# Side-chain swaps in a minibinder for quinol monooxygenase

The target is quinol monooxygenase from Actinomycetes.

Target sequence: MATIVSATWIAIEGHEGTVAESLQSLVEATHAEPGNLVYEVYVDDAEPRVFRIFEKYVDDDAFQAHIDSPHFSEYGTLGAIPHLEGRERRTFRAL

Starting minibinder: GKFSPEEQAEFEEVARELIEEFRELAKEYGSEEAILQAFVKAMLGVFDEHGFSKEQAIEVLSLIKQFARQGSDEQMERLEDFFSP

Backbone model:
């Protein structure tokens, strides 16, 4: 069953550019994962500090492989996350 | 990974140190956000103190994830969640 995730990352004021750069690299690398079906990042027009990330993977193992990847460590954990003031994540199932 | 046995032992020691730091932070702070911010600061400070390259920091992070996954208590589940989107 596909794993569907929506994440919201809120940048510290003034850190939006750093977060955006890291997320662009993360998008690029994530698309190369054999189990990633969707990885898209959107910026809120009214609130440029708010990034919405929509993710879809073939299964839970594919999602775990994303989390365990060197590119998530590099661009997520080390790149973007230090510049966030908040994160939220939700999981979904297909109707 | 082309790390010497001495480097690997250092990485394991640092990973366990950071896991212990996370456990202490989780006791002290009342919110997930405060714990996250404090842990990120501690982690980056430790990497800087050891002079770790990006590649070395990534290896330490891999070890933290591995050790947290082997643990089954509530704090290790929180740590795994930290490393998720």
């Amino acid at each position: 069953m596909a794993t569907i995730v929506s994440a919201t990352w809120i940048a510290i004021e003034g850190h939006e550019g750093t977060v955006a750069e890291s997320l662009q690299s993360l998008v690029e690398a994530t698309h190369a994962e054999p189990g990633n079906l969707v990885y898209e990042v959107y910026v809120d027009d009214a609130e440029p500090r708010v990034f919405r990330i929509f993710e879809k993977y073939v299964d839970d193992d594919a999602f775990q492989a994303h989390i365990d990847s060197p590119h998530f460590s590099e661009y997520g954990t080390l790149g973007a996350i230090p510049h966030l003031e908040g994160r939220e994540r939700r999981t979904f199932r297909a109707l | 990974g082309k790390f010497s046995p001495e480097e690997q032992a250092e990485f394991e020691e640092v990973a366990r140190e950071l896991i212990e730091e996370f456990r202490e932070l989780a006791k002290e702070y009342g919110s997930e956000e405060a714990i996250l911010q404090a842990f990120v600061k501690a982690m980056l400070g430790v990497f800087d103190e050891h002079g770790f390259s990006k590649e070395q920091a990534i290896e330490v992070l891999s070890l933290i994830k591995q050790f947290a996954r082997q643990g089954s208590d509530e704090q290790m589940e929180r740590l795994e969640d930290f490393f998720s989107p």

All structures and binding outcomes here come from computer prediction, not from measurement.

## E33D + K65P

The binder's Glu33 rests against the target's Glu85, while its Lys65 hydrogen-bonds to the target's Ser73 and Ile67 backbone. How do aspartate and proline compare with the parent sequence, the best design so far?

Prediction: The candidate binds worse and is dropped. Both new residues only graze the target. Proline cannot make lysine's hydrogen bonds and probably strains helix 3, though either swap could contribute.

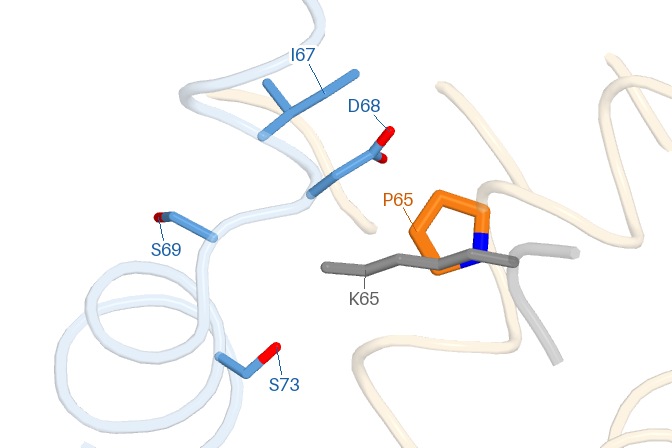
K65P near target Ile67, Asp68 and Ser73, with the old side chain gray, the new one orange and target residues blue. In every panel, a dashed line is a polar contact in that particular model; the text follows the consensus of the predictions, so the two can differ.

## L44P + K54R

Binder Leu44 lies against target Pro82, and binder Lys54 forms a salt bridge with target Glu74. What follows from proline and arginine here?

Prediction: Binding is weaker, so the parent sequence stays. Arg54 keeps the salt bridge and adds a backbone hydrogen bond, but Pro44 has no stable contact. Lost packing and a disturbed helix 2 are the likelier causes.

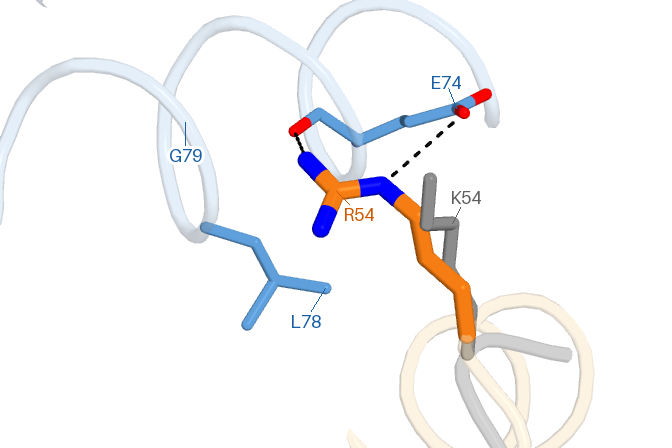
K54R with target Glu74, Leu78 and Gly79.

## E33D + F83W

The binder's Glu33 touches the target's Glu85, and Phe83, in binder helix 4, sits on the target's Thr77. What if one shrinks and the other grows?

Prediction: The pair is damaging and is discarded. Asp33 hardly reaches Glu85, while Trp83 still meets Thr77. The larger ring gains no new partner and may fit less well, but its effect is not isolated.

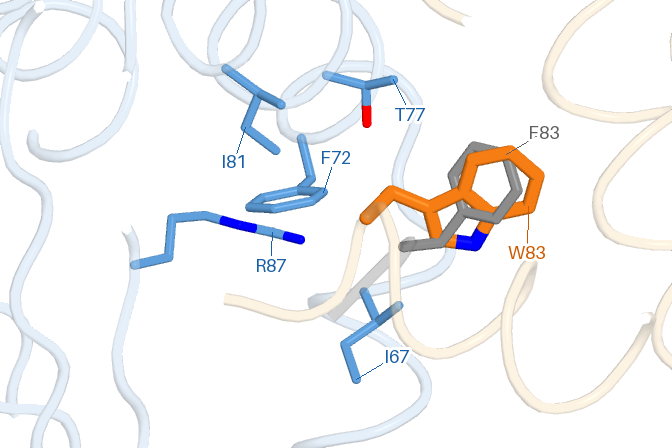
F83W among target Phe72, Thr77, Ile81 and Arg87.

## Q37I + F82Y

Binder Gln37 hydrogen-bonds to the backbone of target Leu84, and binder Phe82 uses its own backbone to bond to target Arg87. How do isoleucine and tyrosine fare?

Prediction: This candidate binds worse and is set aside. Tyr82 preserves the backbone bond. Ile37 leans on target Glu85, but its side chain cannot hydrogen-bond, which may explain the decline.

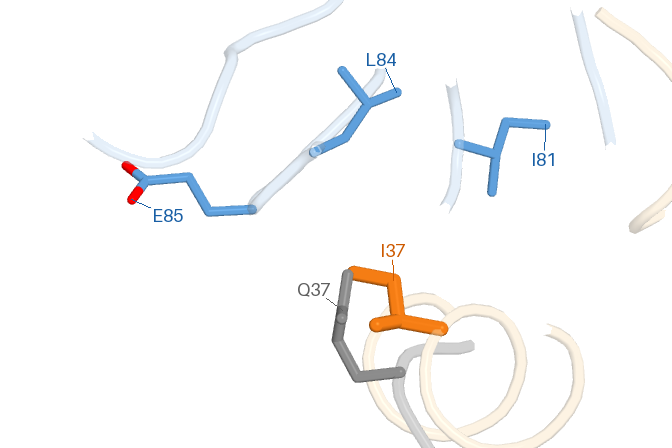
Q37I beside target Ile81, Leu84 and Glu85.

## S84A

Ser84, in the binder's terminal loop, makes a backbone hydrogen bond to the target's Arg87. Does its hydroxyl matter?

Prediction: Removing it is advantageous, and S84A enters the parent sequence. Ala84 retains the bond and settles against target Ile67, although binder Glu33 loosens its contact with target Glu85. A methyl group plausibly suits this nonpolar neighbor better than a hydroxyl does.

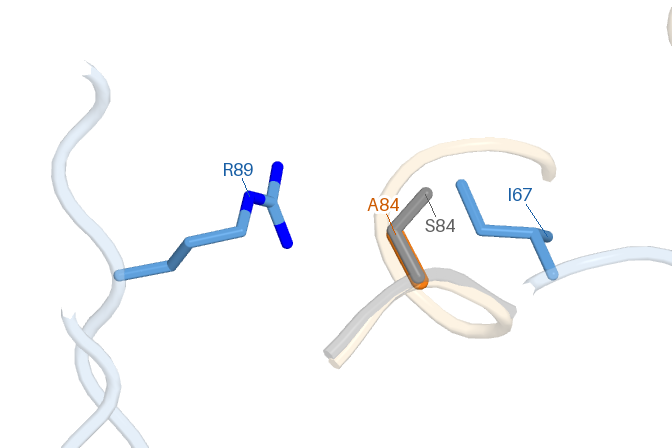
S84A with target Ile67 and Arg89.

## L36F + R69N

The binder's Leu36 brushes the target's Ile81 and Arg87, and its Arg69 forms a salt bridge with the target's Asp68. What do phenylalanine and asparagine do?

Prediction: They weaken binding, and neither is kept. Phe36 only skims Arg87, and Asn69 makes no lasting contact. The charge pair is lost with little in return, a likely reason for the result.

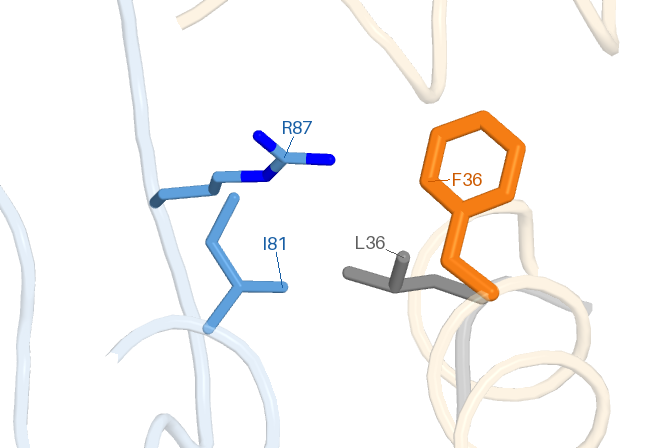
L36F near target Ile81 and Arg87.

## L44G + L61A

Binder Leu44 covers target Pro82, and binder Leu61 covers target Thr77 and Leu78. What happens with smaller residues?

Prediction: Binding is much weaker, and the parent sequence stands. Gly44 loses its contact and Ala61 holds only Leu78. The binder's Phe47 and Ile58 also lose packing, and new hydrogen bonds elsewhere do not compensate. Together, the leucines seem to support a broad hydrophobic patch.

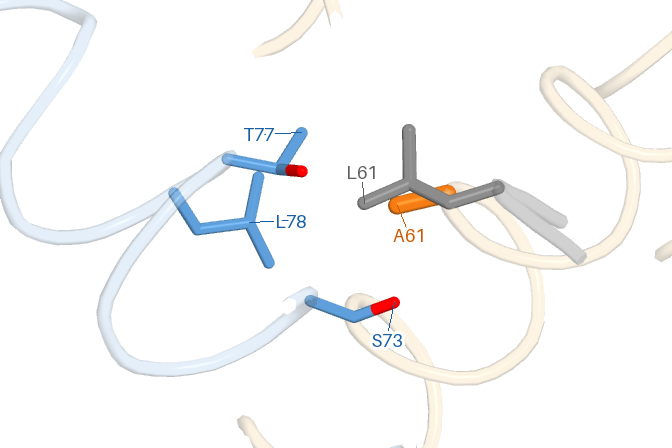
L61A facing target Ser73, Thr77 and Leu78.

## F47L + I58K

The binder's Phe47 meets the target's Leu78, while its Ile58 spans the target's Pro70, Ser73 and Glu74. How do leucine and lysine compare?

Prediction: The candidate binds worse and goes no further. Lys58 gains a salt bridge with Glu74 but leaves Ser73, and Leu47 scarcely reaches Leu78. The added charge pair apparently cannot make up for looser packing.

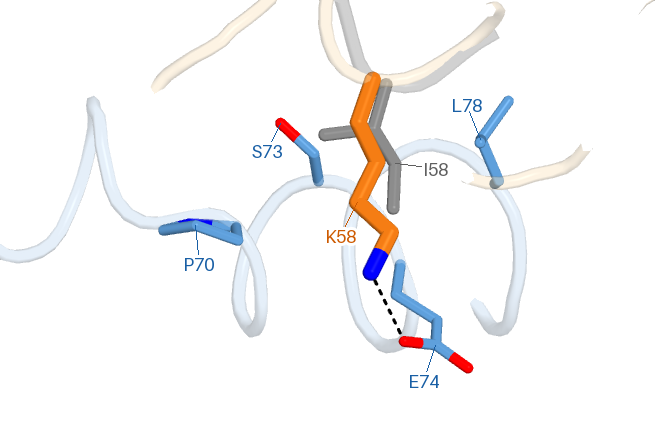
I58K with target Pro70, Ser73, Glu74 and Leu78.

## K54L + A57Q

In helix 3, binder Lys54 lies along target Glu74 and forms a salt bridge with it, and binder Ala57 grazes target Leu78. What comes of leucine and glutamine?

Prediction: Binding is stronger, and both swaps are carried forward. Leu54 still rests on Glu74, without the salt bridge, and Gln57 remains marginal. The contacts do not explain the gain, but they suggest that this salt bridge is dispensable.

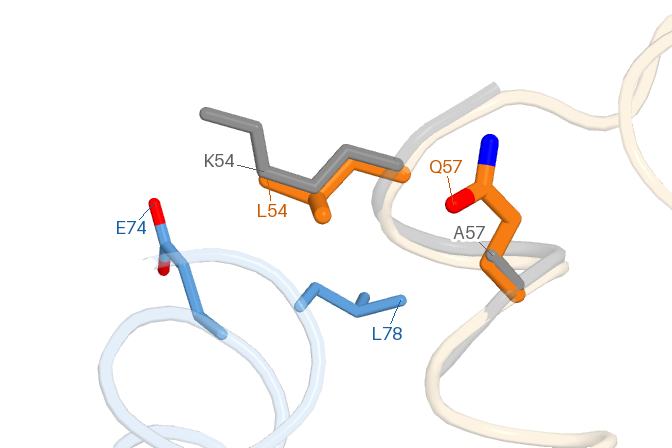
K54L + A57Q beside target Glu74 and Leu78.

## E32R + L36Q

In helix 2, the binder's Glu32 has no consistent partner, and its Leu36 lightly touches the target's Ile81 and Arg87. How do arginine and glutamine behave here?

Prediction: This candidate binds far better and becomes the parent sequence. Arg32 hydrogen-bonds to the backbone of Arg87, and Gln36 also bonds to that residue. These bonds to a target strand probably outweigh the repulsion between Arg32 and the target's Arg87 and Arg89, though neither swap is tested alone.

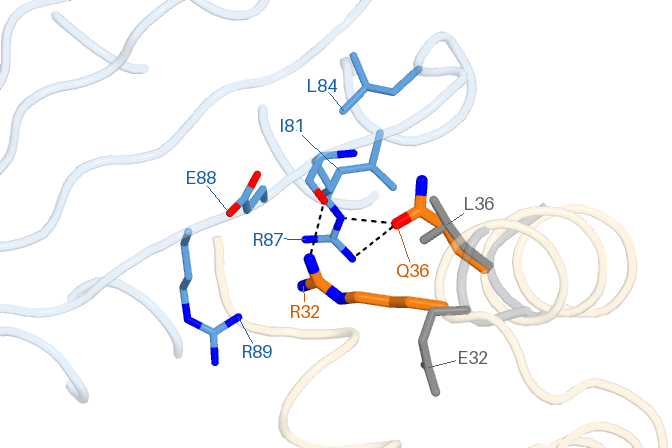
E32R + L36Q near target Arg87, Glu88 and Arg89.

## E33N + V40A

Binder Glu33 now just skims target Glu85 and Gly86, while binder Val40 sits on target Pro82. What is the effect of asparagine and alanine?

Prediction: They are tolerated, with about the same binding, and are not adopted. Asn33 meets Gly86 and bonds to the backbone of target Arg87, and Ala40 still reaches Pro82. Binder Pro85 trades its backbone bond with target Trp9 for one with Arg89, so gains and losses may cancel.

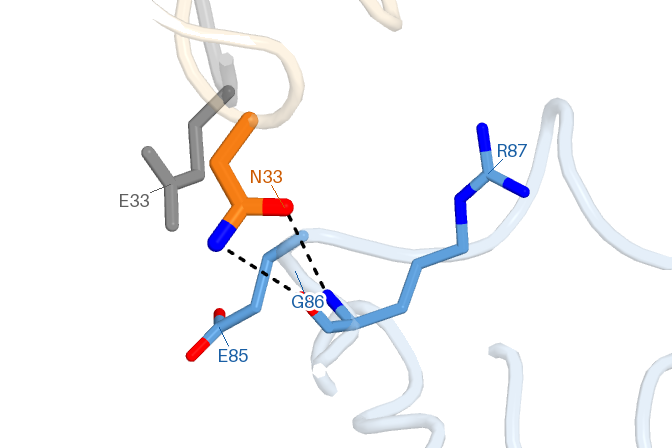
E33N alongside target Glu85, Gly86 and Arg87.

## D81Q + A84S

The binder's Asp81 forms a salt bridge with the target's Arg89, and its Ala84 backbone bonds to the target's Arg87. How do glutamine and a return to serine fare?

Prediction: The combination is damaging, so the parent sequence remains. Ser84 keeps the backbone bond, but neutral Gln81 loses the salt bridge. Both swaps may cost something, since serine has already proved less favorable than alanine in the predictions.

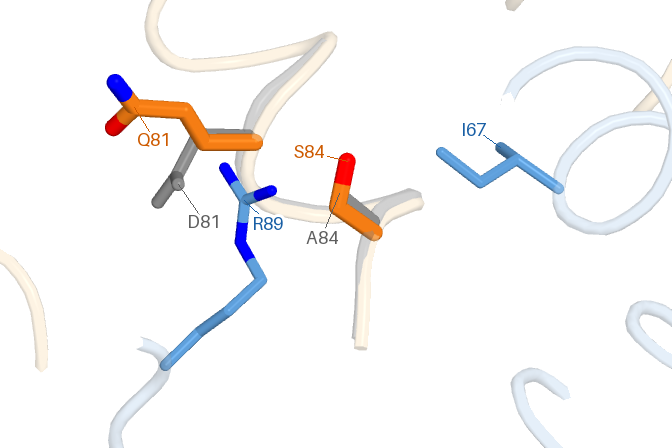
D81Q + A84S with target Ile67 and Arg89.

## F47W + F82K

Binder Phe47 contacts target Leu78, and the backbone of binder Phe82 bonds to target Arg87. What do tryptophan and lysine bring?

Prediction: Binding is far weaker, and the candidate is dropped. No reliable bound structure emerges, so new contacts cannot be assigned. Tryptophan might crowd its site, or lysine might repel Arg87.

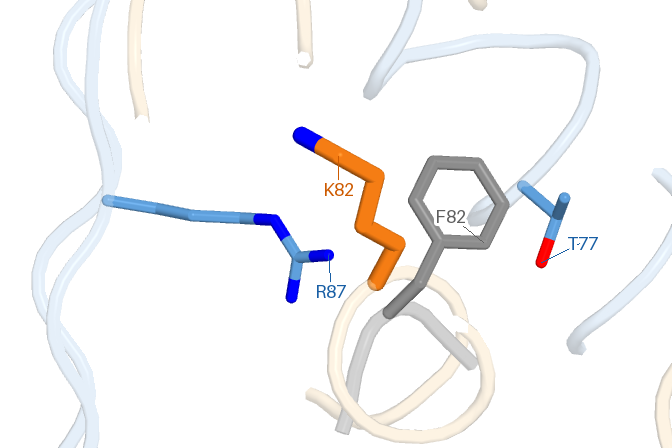
F82K with target Thr77 and Arg87.

## R69L + F83W

The binder's Arg69 pairs with the target's Asp68, and its Phe83 rests on the target's Thr77. What if they become leucine and tryptophan?

Prediction: The swaps are severely damaging and are discarded. The binder's placement becomes uncertain. Leucine cannot form the salt bridge, and Trp83 appears for a second time in a poorer candidate, but their shares cannot be separated.

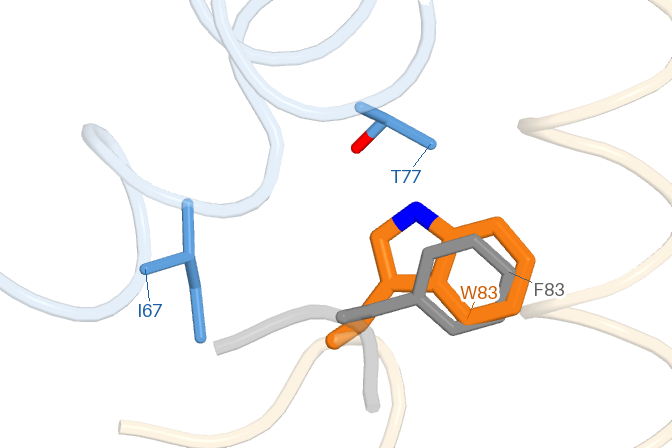
F83W near target Ile67 and Thr77.

## L61P + A84P

Binder Leu61 lies over target Thr77 and Leu78, while binder Ala84 bonds through its backbone to target Arg87. How does proline do at both positions?

Prediction: The candidate binds much worse and is not kept. Its docked arrangement is too doubtful to read. Proline lacks a backbone NH and restricts the chain, so it could disrupt helix 3, the terminal loop or both.

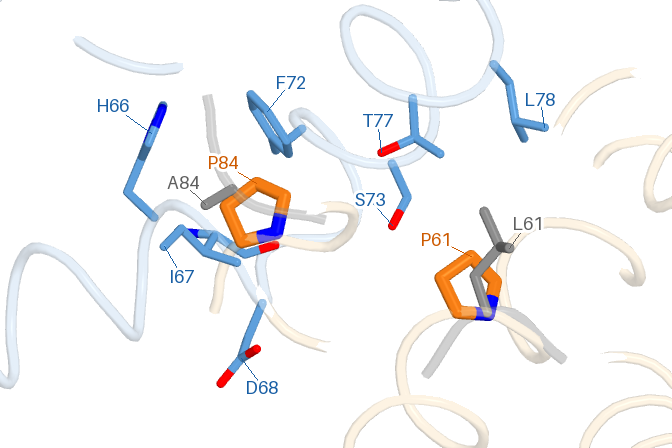
L61P + A84P laid onto the parent's pose, with target Ile67, Phe72, Thr77 and Leu78.

## L54Q + A84M

The binder's Leu54 touches the target's Glu74, and its Ala84 holds the backbone bond to the target's Arg87. What do glutamine and methionine change?

Prediction: Binding is essentially unchanged, and the parent sequence is retained. Gln54 hydrogen-bonds to Glu74, and Met84 keeps its bond while reaching target Phe63, Ile67 and Arg89. However, binder Pro85 loses its bonds to target Trp9 and Arg87 and its contact with Phe72. Methionine may gain ground at its neighbor's expense.

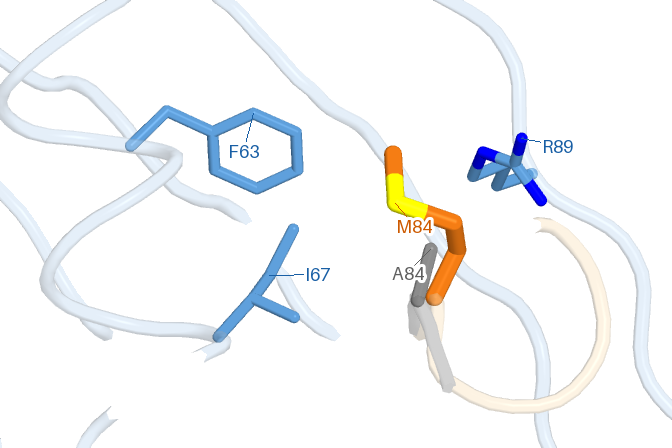
A84M among target Phe63, Ile67 and Arg89.

## F83Y

Binder Phe83 sits against target Thr77. What difference does a hydroxyl on the ring make?

Prediction: It is highly damaging, and phenylalanine stays. Tyr83 still contacts Thr77, but binder Pro85 loses its backbone bonds to target Trp9 and Arg87. Accommodating the hydroxyl may shift the binder's tail.

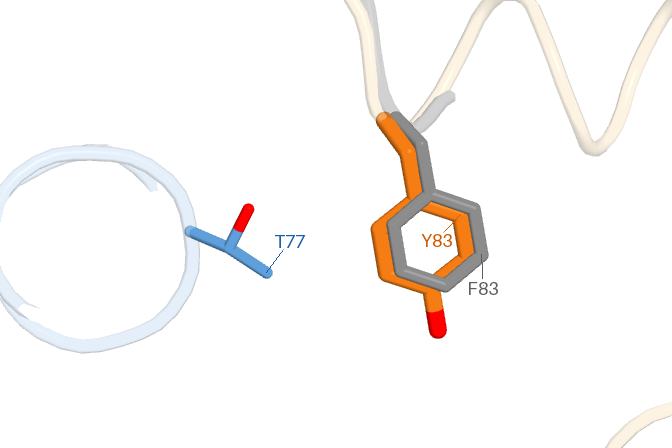
F83Y against target Thr77.

## F83P

Again the swap is at binder Phe83, whose partner is target Thr77. How does proline compare?

Prediction: Binding is far weaker, and the swap is rejected. Pro83 touches target Phe72 and Ile81 as well as Thr77, yet binder Arg32 loses its bond to the backbone of target Arg87. Proline may distort the end of helix 4 and reposition the binder, so touching more residues need not mean a better fit.

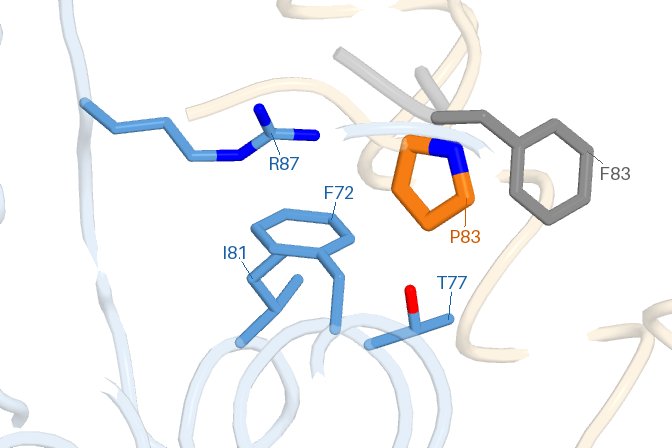
F83P among target Phe72, Thr77, Ile81 and Arg87.

## The final design and what the target favors

The best design carries E32R + L36Q + K54L + A57Q + S84A. It is predicted to bind far better than the starting minibinder, and its interface is modelled with confidence.

Final sequence: GKFSPEEQAEFEEVARELIEEFRELAKEYGSREAIQQAFVKAMLGVFDEHGFSLEQQIEVLSLIKQFARQGSDEQMERLEDFFAP

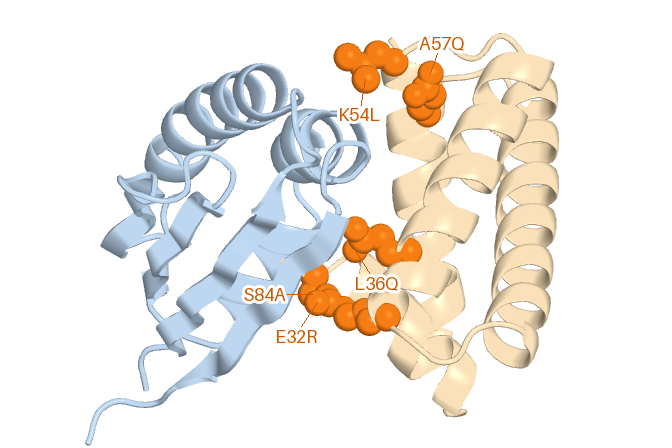
The whole final complex, with the target pale blue, the binder pale orange and side chains that differ from the start as orange spheres.

The predictions favor hydrophobic cover over the target's Pro70, Thr77, Leu78 and Pro82, supplied by the binder's Leu44, Phe47, Ile58 and Leu61. Binder position 40 accepts valine or alanine, and position 54 needs no positive charge opposite target Glu74.

They also favor hydrogen bonds to the target's Arg87, from binder Arg32 and Gln36 and from the backbone of the binder's tail. That tail does best with phenylalanine at 83 and alanine at 84, leaving Pro85 to bond to target Trp9 and nestle against Phe63, Ile67 and Phe72. Binder Asp81 and Arg69 appear worth keeping for their salt bridges to target Arg89 and Asp68, as does Lys65 for its hydrogen bonds, though each is only swapped in combination.

The predictions disfavor prolines within the binder's helices, trimming its interface leucines at 44 and 61, and replacing Phe83, even with a residue as similar as tyrosine.